Biochemist: Which surface does the binder cover? The target is Legionella's multifunctional nucleotidyltransferase/glutamate rich protein GrpB/ribosomal protein alanine acetyltransferase, possibly just one domain of it.

The target sequence is: MNAVNIILETKRLILKQPILSDFDGLLQLRTDPQVMQYIGTGDIQTENQVKEFIENAKLYSDEYGLGFYSVFEKETNDFIGQAGLFHLGFNVNQPDIELAYILHTKYWNKGYATELANFSRERLLNYK

The starting minibinder, 64 residues long, is: MEQVTRDVKVENLELVESFGPEPPRPGAGRYLIEPDGRLFLIVEVRITPTDDPDIYNATYTLRD

Backbone model:
């Protein structure tokens, strides 16, 4: 089961393959200027871009065992942000992996970034 | 700790730029993870062109 097998757990977080029911949370995150001012050109995303992201995340995960995740707080099941594990520069011809994360401002300064980084490192050490 | 760089050819600039800018913020950031588990904070990414208009060099500045 592809989406369920992408369910990854840290101490306080659940990372899931993005699904359509996450659409509103992802869009709200990607249209929040307090968040997006630090991301790329600062542009908000369209609904079609978010839908394509969900589809592409599945394809990437199926091929490489990596991908992009909706991030939830385990105890509350609240959507808190987005994380991604992907080849550096999206270049599959080199071995380094990037962890990127974007959390809603309510969940900043709670140690979640460090938690994601440590988890991602351990997953990759055991991956393959 | 010594500052380190990594150079990577980027084939999808728009996608790479969707995770910048640098440096990290409390709730948004980027790490590089090597195959052996070494973890680096990505503190800057500089993009420069190549002879191929569809391919760019990305230089990642890292901190241990």
């Amino acid at each position: 089961m592809n989406a369920v097998n992408i369910i990854l757990e840290t101490k306080r977080l659940i990372l899931k393959q993005p699904i359509l029911s996450d659409f509103d949370g992802l869009l709200q995150l990607r249209t929040d200027p307090q968040v997006m001012q630090y991301i790329g050109t600062g542009d908000i995303q369209t609904e079609n871009q978010v839908k394509e992201f969900i589809e592409n995340a599945k394809l990437y995960s199926d091929e490489y065992g990596l991908g992009f995740y909706s991030v939830f707080e385990k105890e509350t099941n609240d959507f808190i942000g987005q994380a991604g594990l992907f080849h550096l520069g999206f270049n599959v011809n080199q071995p380094d992996i990037e962890l990127a994360y974007i959390l809603h401002t309510k969940y900043w300064n709670k140690g979640y970034a460090t938690e994601l980084a440590n988890f991602s490192r351990e997953r990759l050490l055991n991956y393959k | 700790m010594e500052q380190v760089t990594r150079d990577v050819k980027v084939e999808n600039l728009e996608l790479v730029e969707s995770f910048g800018p640098e440096p990290p913020r409390p709730g948004a950031g980027r790490y590089l993870i090597e195959p052996d588990g070494r973890l680096f904070l990505i503190v800057e990414v500089r993009i420069t062109p190549t002879d191929d208009p569809d391919i760019y060099n990305a230089t990642y500045t890292l901190r241990d």

Structural biologist: It covers an exposed strand edge, from target Ile97 to Leu103, which the binder's second strand and the preceding loop join through backbone hydrogen bonds. It also covers an aromatic patch around target Phe68 and Phe86, the loop from Leu88 to Asp96, and a helix bearing Ala117 and Arg121. All structures and effects here come from computation, not from experiment.

Biochemist: The first step is E17L, in the binder's first helix. What happens?

Structural biologist: Predicted affinity is essentially unchanged. Binder Glu17 only grazes target Gly40, while leucine makes a backbone hydrogen bond to it, which needs no particular side chain. The starting design remains the parent, meaning the best design so far, on which each edit is made.

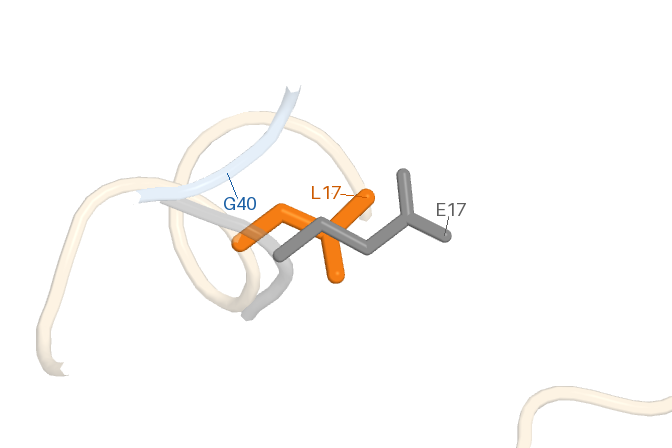
E17L beside target Gly40, with the old side chain in gray, the new one in orange and the target in blue. The close-ups each come from a single predicted structure, whose polar contacts are dashed; the description keeps to bonds found in a majority of the models.

Biochemist: What about R30L, in the second strand?

Structural biologist: It is computed to be unfavorable and is dropped. Binder Arg30 lies against target Glu98 and forms a salt bridge with it. Leucine still touches Glu98 and adds target Ala100, but that nonpolar contact apparently cannot replace the charge pairing.

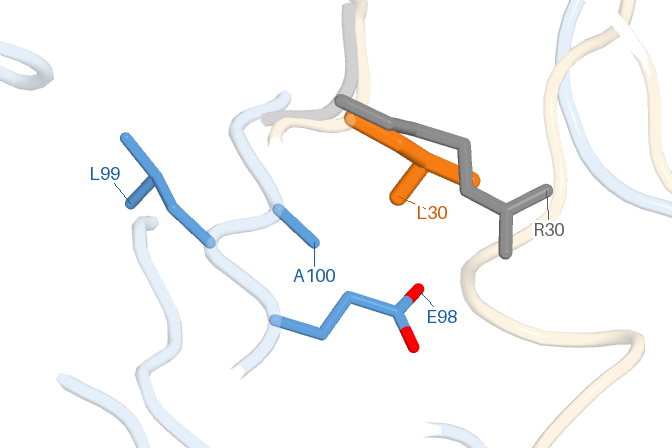
R30L with target Glu98, Leu99 and Ala100.

Biochemist: And G27I, in the loop before that strand, together with Y31R within it?

Structural biologist: Predicted affinity falls sharply. Binder Ile27 touches target Trp108 but loses glycine's backbone hydrogen bond to Leu103. Binder Arg31 keeps the backbone bond to target Leu99, yet gives up tyrosine's packing against Leu99, Tyr101 and Ala117. Binder Phe19, Pro21 and Pro26 lose contacts too. Either edit could be responsible, and neither is kept.

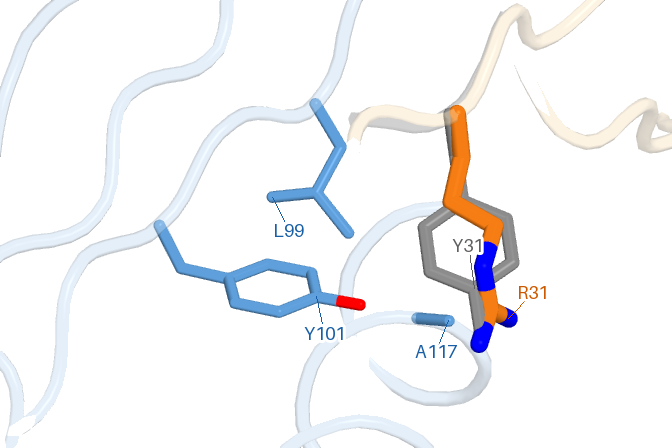
Y31R with target Leu99, Tyr101 and Ala117.

Biochemist: How do L32K and Y60F, in the second and fourth strands, fare together?

Structural biologist: They are predicted to be severely damaging, so the parent stands. Binder Leu32 and Tyr60 both rest against target Leu88, with Leu32 also touching Asp96 and Tyr60 hydrogen bonding to the Gly89 backbone. The variant cannot be placed reliably, so its contacts are unknown. A charge beside Leu88 and the missing hydroxyl are both plausible costs.

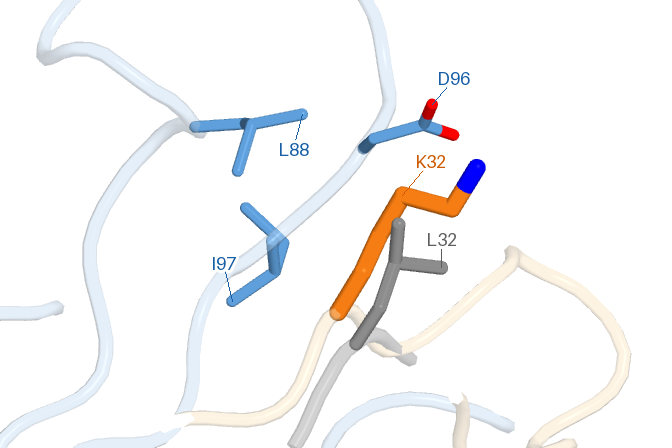
L32K with target Leu88, Asp96 and Ile97.

Biochemist: What does Y31I do?

Structural biologist: Predicted affinity increases, and this becomes the parent. Binder Ile31 retains the backbone bond to target Leu99 and the packing with Leu99 and Tyr101, but no longer reaches Ala117. Elsewhere, binder Arg25 meets target Trp108 and binder Leu39 meets target Arg121. A compact, beta-branched residue suits a strand, and may let the surrounding surfaces settle closer.

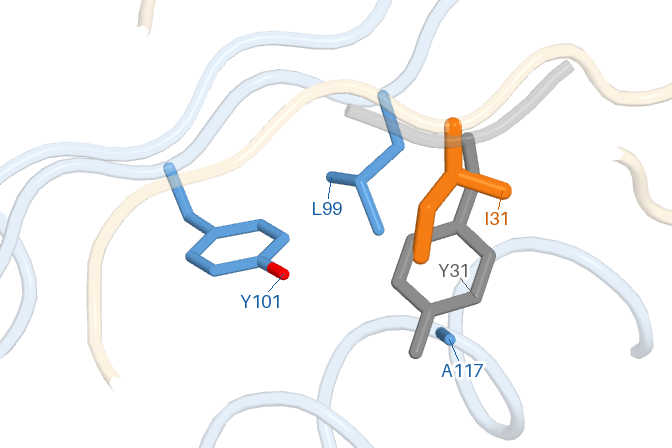
Y31I with target Leu99, Tyr101 and Ala117.

Biochemist: What about A28M, at the start of the second strand?

Structural biologist: It is predicted to be tolerated, without a gain, and is not kept. Binder Ala28 is only in glancing contact with the target, whereas methionine lies against target Val35, Tyr38, Ile102 and Trp108. The cost of ordering a flexible side chain may offset the added packing.

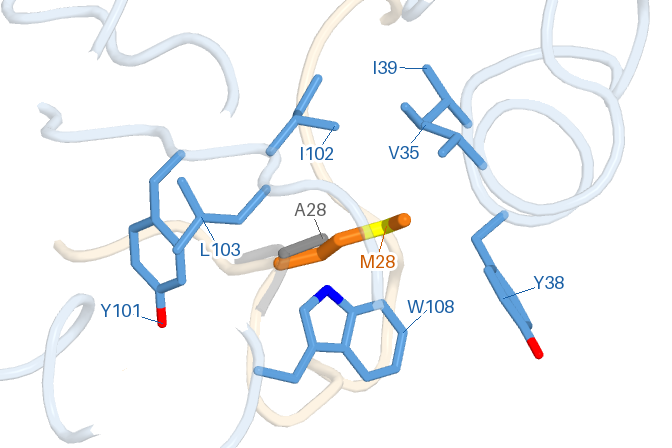
A28M with target residues including Val35, Tyr38, Ile102 and Trp108.

Biochemist: And F19W, in the loop after the first helix?

Structural biologist: Predicted affinity holds level, so the parent keeps phenylalanine. Binder Phe19 sits among target Phe53, Phe68, Phe86, Phe90 and Ala100. The larger tryptophan leaves Phe53 and Phe90 and reaches target Gln82, Ala83 and Ile102, which looks like an even exchange.

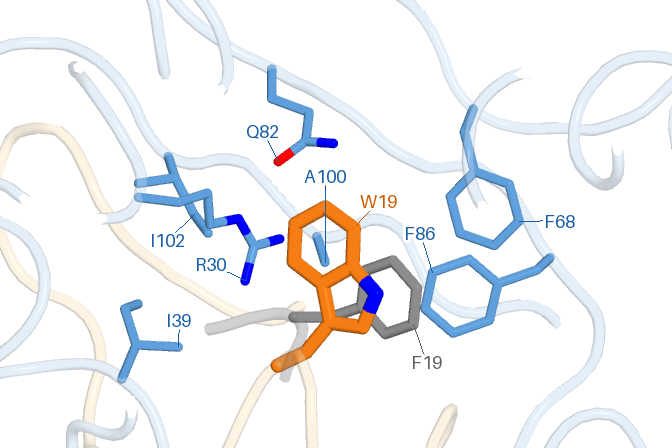
F19W with target residues including Phe68, Gln82, Phe86, Ala100 and Ile102.

Biochemist: What comes of combining L32I and Y60T?

Structural biologist: Predicted affinity decreases, and both are discarded. Binder Ile32 touches target Leu88 and Asp96 just as leucine does. The short Thr60, however, loses tyrosine's contact with Leu88 and its hydrogen bond to target Gly89, while binder Val8 and Ile42 also lose contacts. That makes Y60T the likelier cause, although it is not isolated.

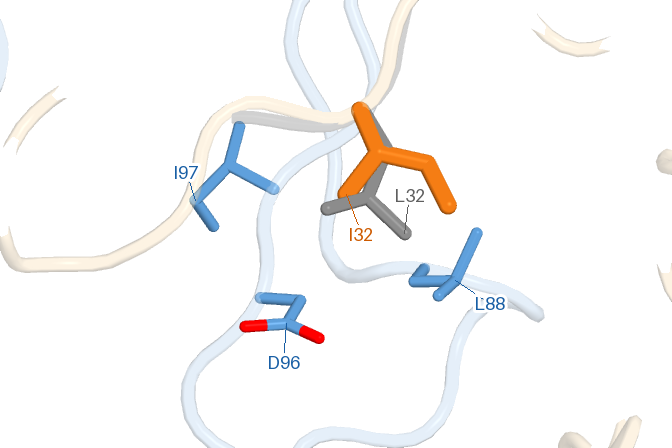
L32I with target Leu88, Asp96 and Ile97.

Biochemist: How does E17L behave on the parent carrying Ile31?

Structural biologist: It is computed to be neutral and is not adopted. Here both glutamate and leucine make the backbone hydrogen bond to target Gly40, so exchanging the side chain leaves the contact as it was.

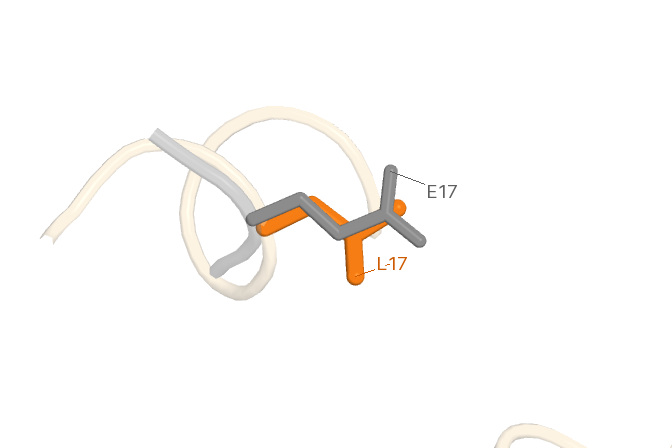
E17L, with no target residue near enough to be drawn.

Biochemist: What about E22Q, in the loop leading to the second strand?

Structural biologist: Predicted affinity stays about the same, as does the parent. Binder Glu22 just brushes target Tyr38. Glutamine hydrogen bonds to that residue's backbone and lies against it and Ile39. Such a bond may merely replace one with water.

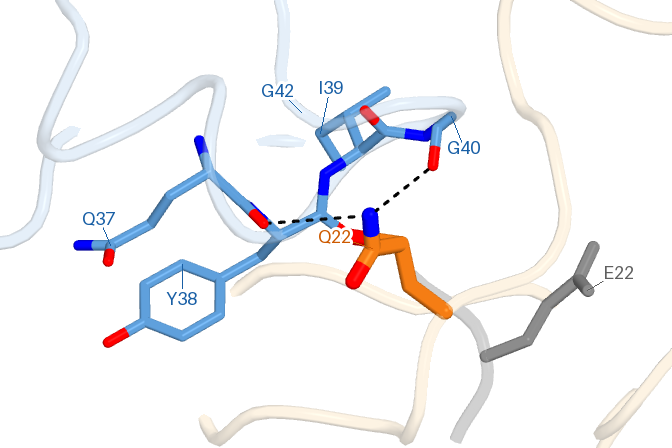
E22Q with target residues including Tyr38 and Ile39.

Biochemist: And I31F, with I42L in the third strand?

Structural biologist: The pair is computed to be unfavorable and is set aside. Binder Phe31 keeps isoleucine's contacts and reaches target Ala117, as tyrosine did, while binder Leu42 still touches target Glu98. No lost contact explains the result. Renewed bulk near Ala117 may hinder the fit, but I42L could contribute.

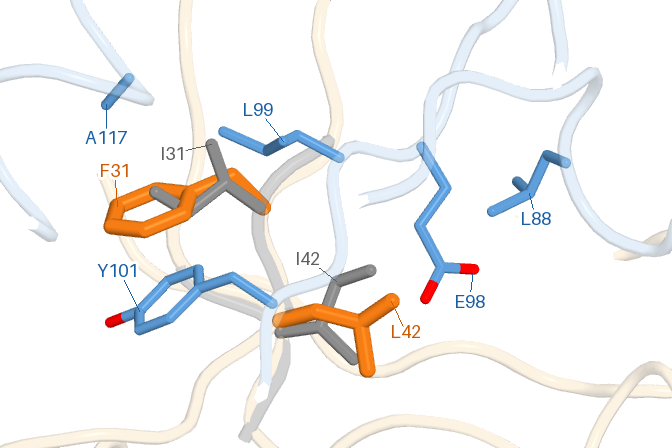
I31F and I42L with target Leu88, Glu98, Leu99, Tyr101 and Ala117.

Biochemist: What happens when E17L and F19W come together?

Structural biologist: They are predicted to be advantageous, and both join Ile31 in the new parent. Binder Trp19 makes the same exchange of contacts as before and now also touches target Gly84. Binder Leu17 loses the backbone bond to target Gly40 and only skims Ile39. Binder Pro21 leaves target Tyr38, and binder Glu14 nears the like-charged target Asp43.

Neither edit helps alone on the same parent, so the gain belongs to the combination. Perhaps releasing the helix lets the indole ring seat better.

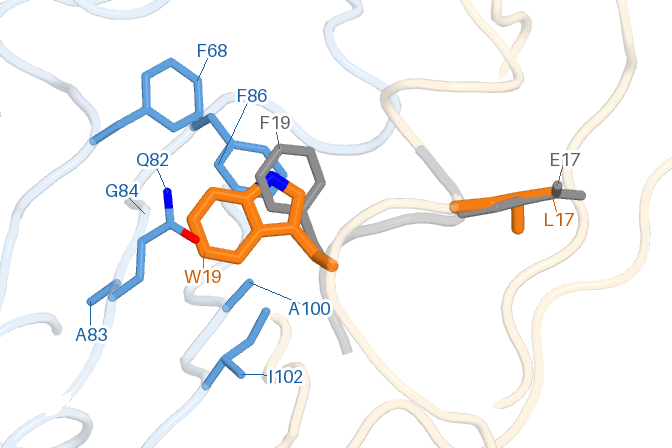
F19W and E17L with target Phe68, Gln82, Ala83, Gly84, Phe86, Ala100 and Ile102.

Biochemist: What about W19H with L32A?

Structural biologist: Predicted affinity falls, and neither is retained. Binder His19 still touches target Phe68, Phe86 and Ala100, but not Gln82, Ala83, Gly84 or Ile102. Binder Ala32 loses target Leu88 and Asp96 and scarcely reaches Ile97. Both edits remove nonpolar surface, so they may share the cost.

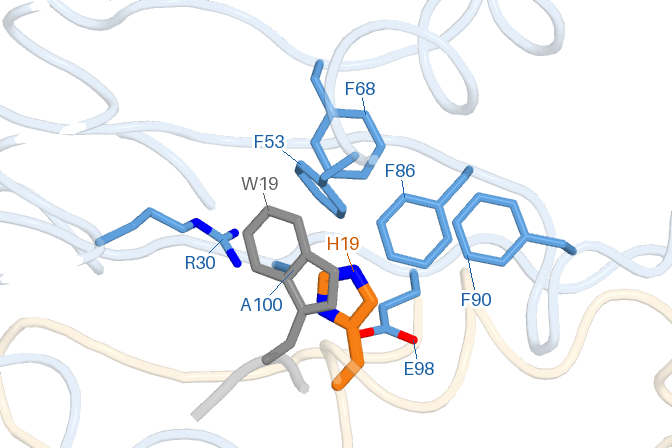
W19H with target residues including Phe68, Phe86 and Ala100.

Biochemist: And L32F, with D36N in the loop after the second strand?

Structural biologist: This step is predicted to be damaging and is not carried forward. Binder Phe32 keeps target Leu88 and Asp96 as partners, and binder residue 36 stays marginal to target Leu125. Among other shifts, binder Trp19 swaps target Gly84 for Phe53, and binder Ile33 loses target Arg121. The ring may nudge the binder, but the contacts give no clear cause.

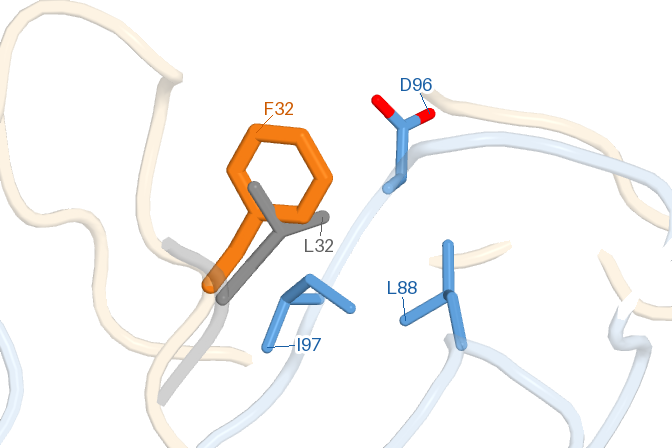
L32F with target Leu88, Asp96 and Ile97.

Biochemist: How does I31M with Y60A compare with the parent?

Structural biologist: Predicted affinity decreases, so the parent stays. Binder Met31 preserves the strand contacts and extends to target Ala117. Binder Ala60 has no lasting contact, forfeiting target Leu88 and the bond to Gly89. This again suggests that Tyr60 matters, though a second edit again clouds the attribution.

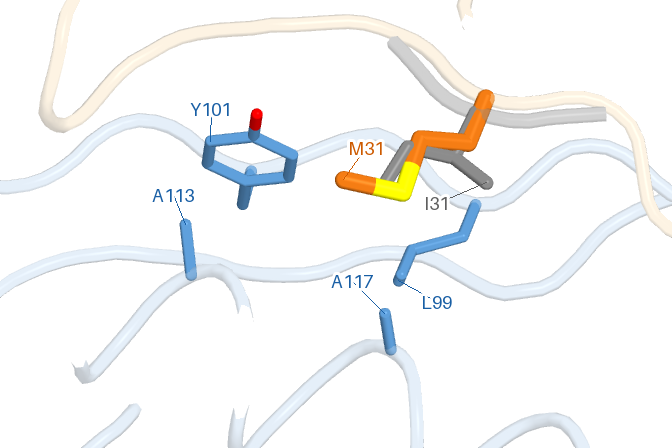
I31M with target Leu99, Tyr101, Ala113 and Ala117.

Biochemist: What about V8D, in the first strand, with I31W?

Structural biologist: They are computed to be unfavorable and are dropped. Binder Val8 rests on target Leu88 and Asn91. Aspartate hydrogen bonds to Asn91 and touches Gln94 but abandons Leu88, and binder Lys9 loses its backbone bond to Asn91. Binder Trp31 adds target Ala117 and a hydrogen bond to Tyr101. The new bonds apparently fail to offset lost packing, added bulk, or both.

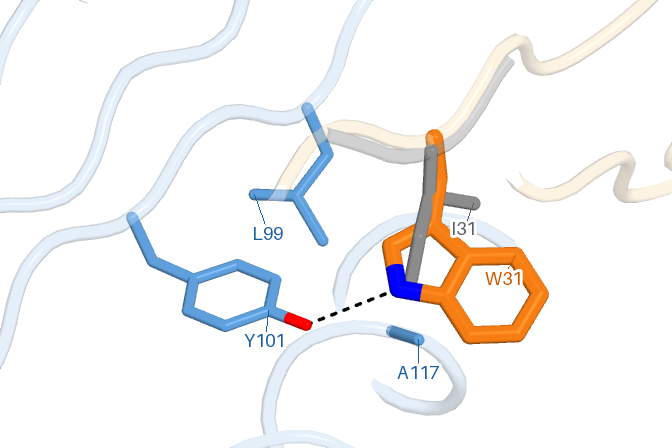
I31W with target Leu99, Tyr101 and Ala117.

Biochemist: What does L39W do in the third strand?

Structural biologist: Predicted affinity falls, so leucine stays. Binder Leu39 lies against target Arg121, whereas tryptophan hardly engages it, and binder Trp19 loses target Gly84. The rigid ring probably cannot fit where leucine does.

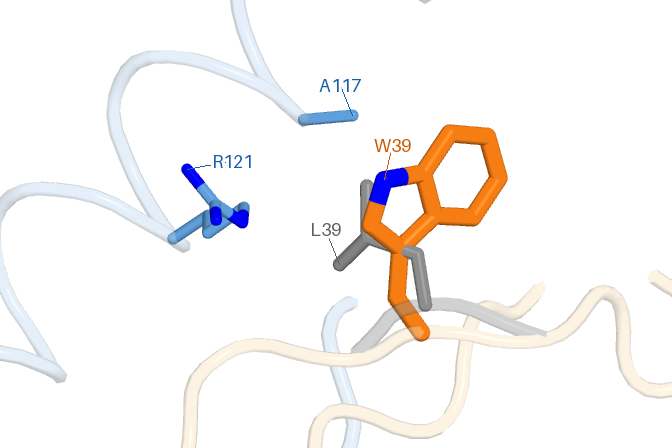
L39W with target Ala117 and Arg121.

Biochemist: And R30E with E34D, both in the second strand?

Structural biologist: They are predicted to be strongly damaging, and the parent is kept. The binder shifts on the target, and neither new residue holds a stable contact. Binder Glu30 puts a negative charge where arginine paired with target Glu98, so repulsion is a likely cause, though not isolated. Losing the close approach of binder Glu34 to the similarly charged target Asp96 does not compensate.

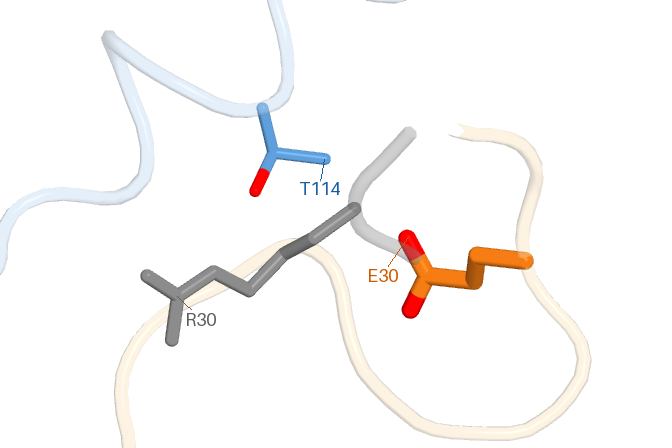
R30E with target Thr114, the old binder laid onto the new pose.

Biochemist: Which design is best overall?

Structural biologist: The one carrying E17L, F19W and Y31I. Its predicted affinity is far above that of the start, and its interface is modelled with confidence.

Its sequence is: MEQVTRDVKVENLELVLSWGPEPPRPGAGRILIEPDGRLFLIVEVRITPTDDPDIYNATYTLRD

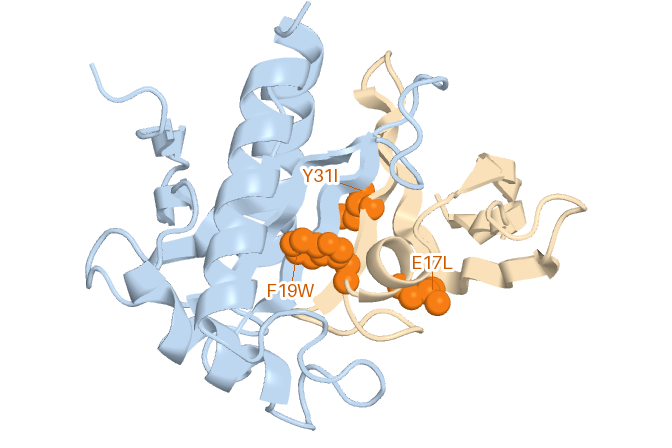
The whole final complex, with the target pale blue, the binder pale orange and the side chains that differ from the start as orange spheres.

Biochemist: So what does this target want from a binder?

Structural biologist: The predictions favor backbone pairing along its strand edge, with binder Gly27, Gly29, Ile31 and Ile33 bonded to target Leu103, Tyr101, Leu99 and Ile97. On that strand they favor arginine at 30 opposite target Glu98, compact isoleucine at 31, and leucine at 32 against target Leu88. The aromatic patch suits a large ring at binder position 19, with tryptophan ahead of phenylalanine only alongside Leu17. Binder Val8 and Tyr60 cover the target's Leu88 loop, and binder Leu39 fits against target Arg121.

They disfavor removing the positive charge at 30 or placing tryptophan at 39. Less certainly, because those edits come in pairs, they disfavor replacing Gly27 or Tyr60, shrinking 19 or 32, putting bulkier residues at 31 or 32, and introducing charge at 8, 31 or 32. Added contacts at 22 and 28 bring no predicted gain, so the priority is a close fit along the strand and in the aromatic patch.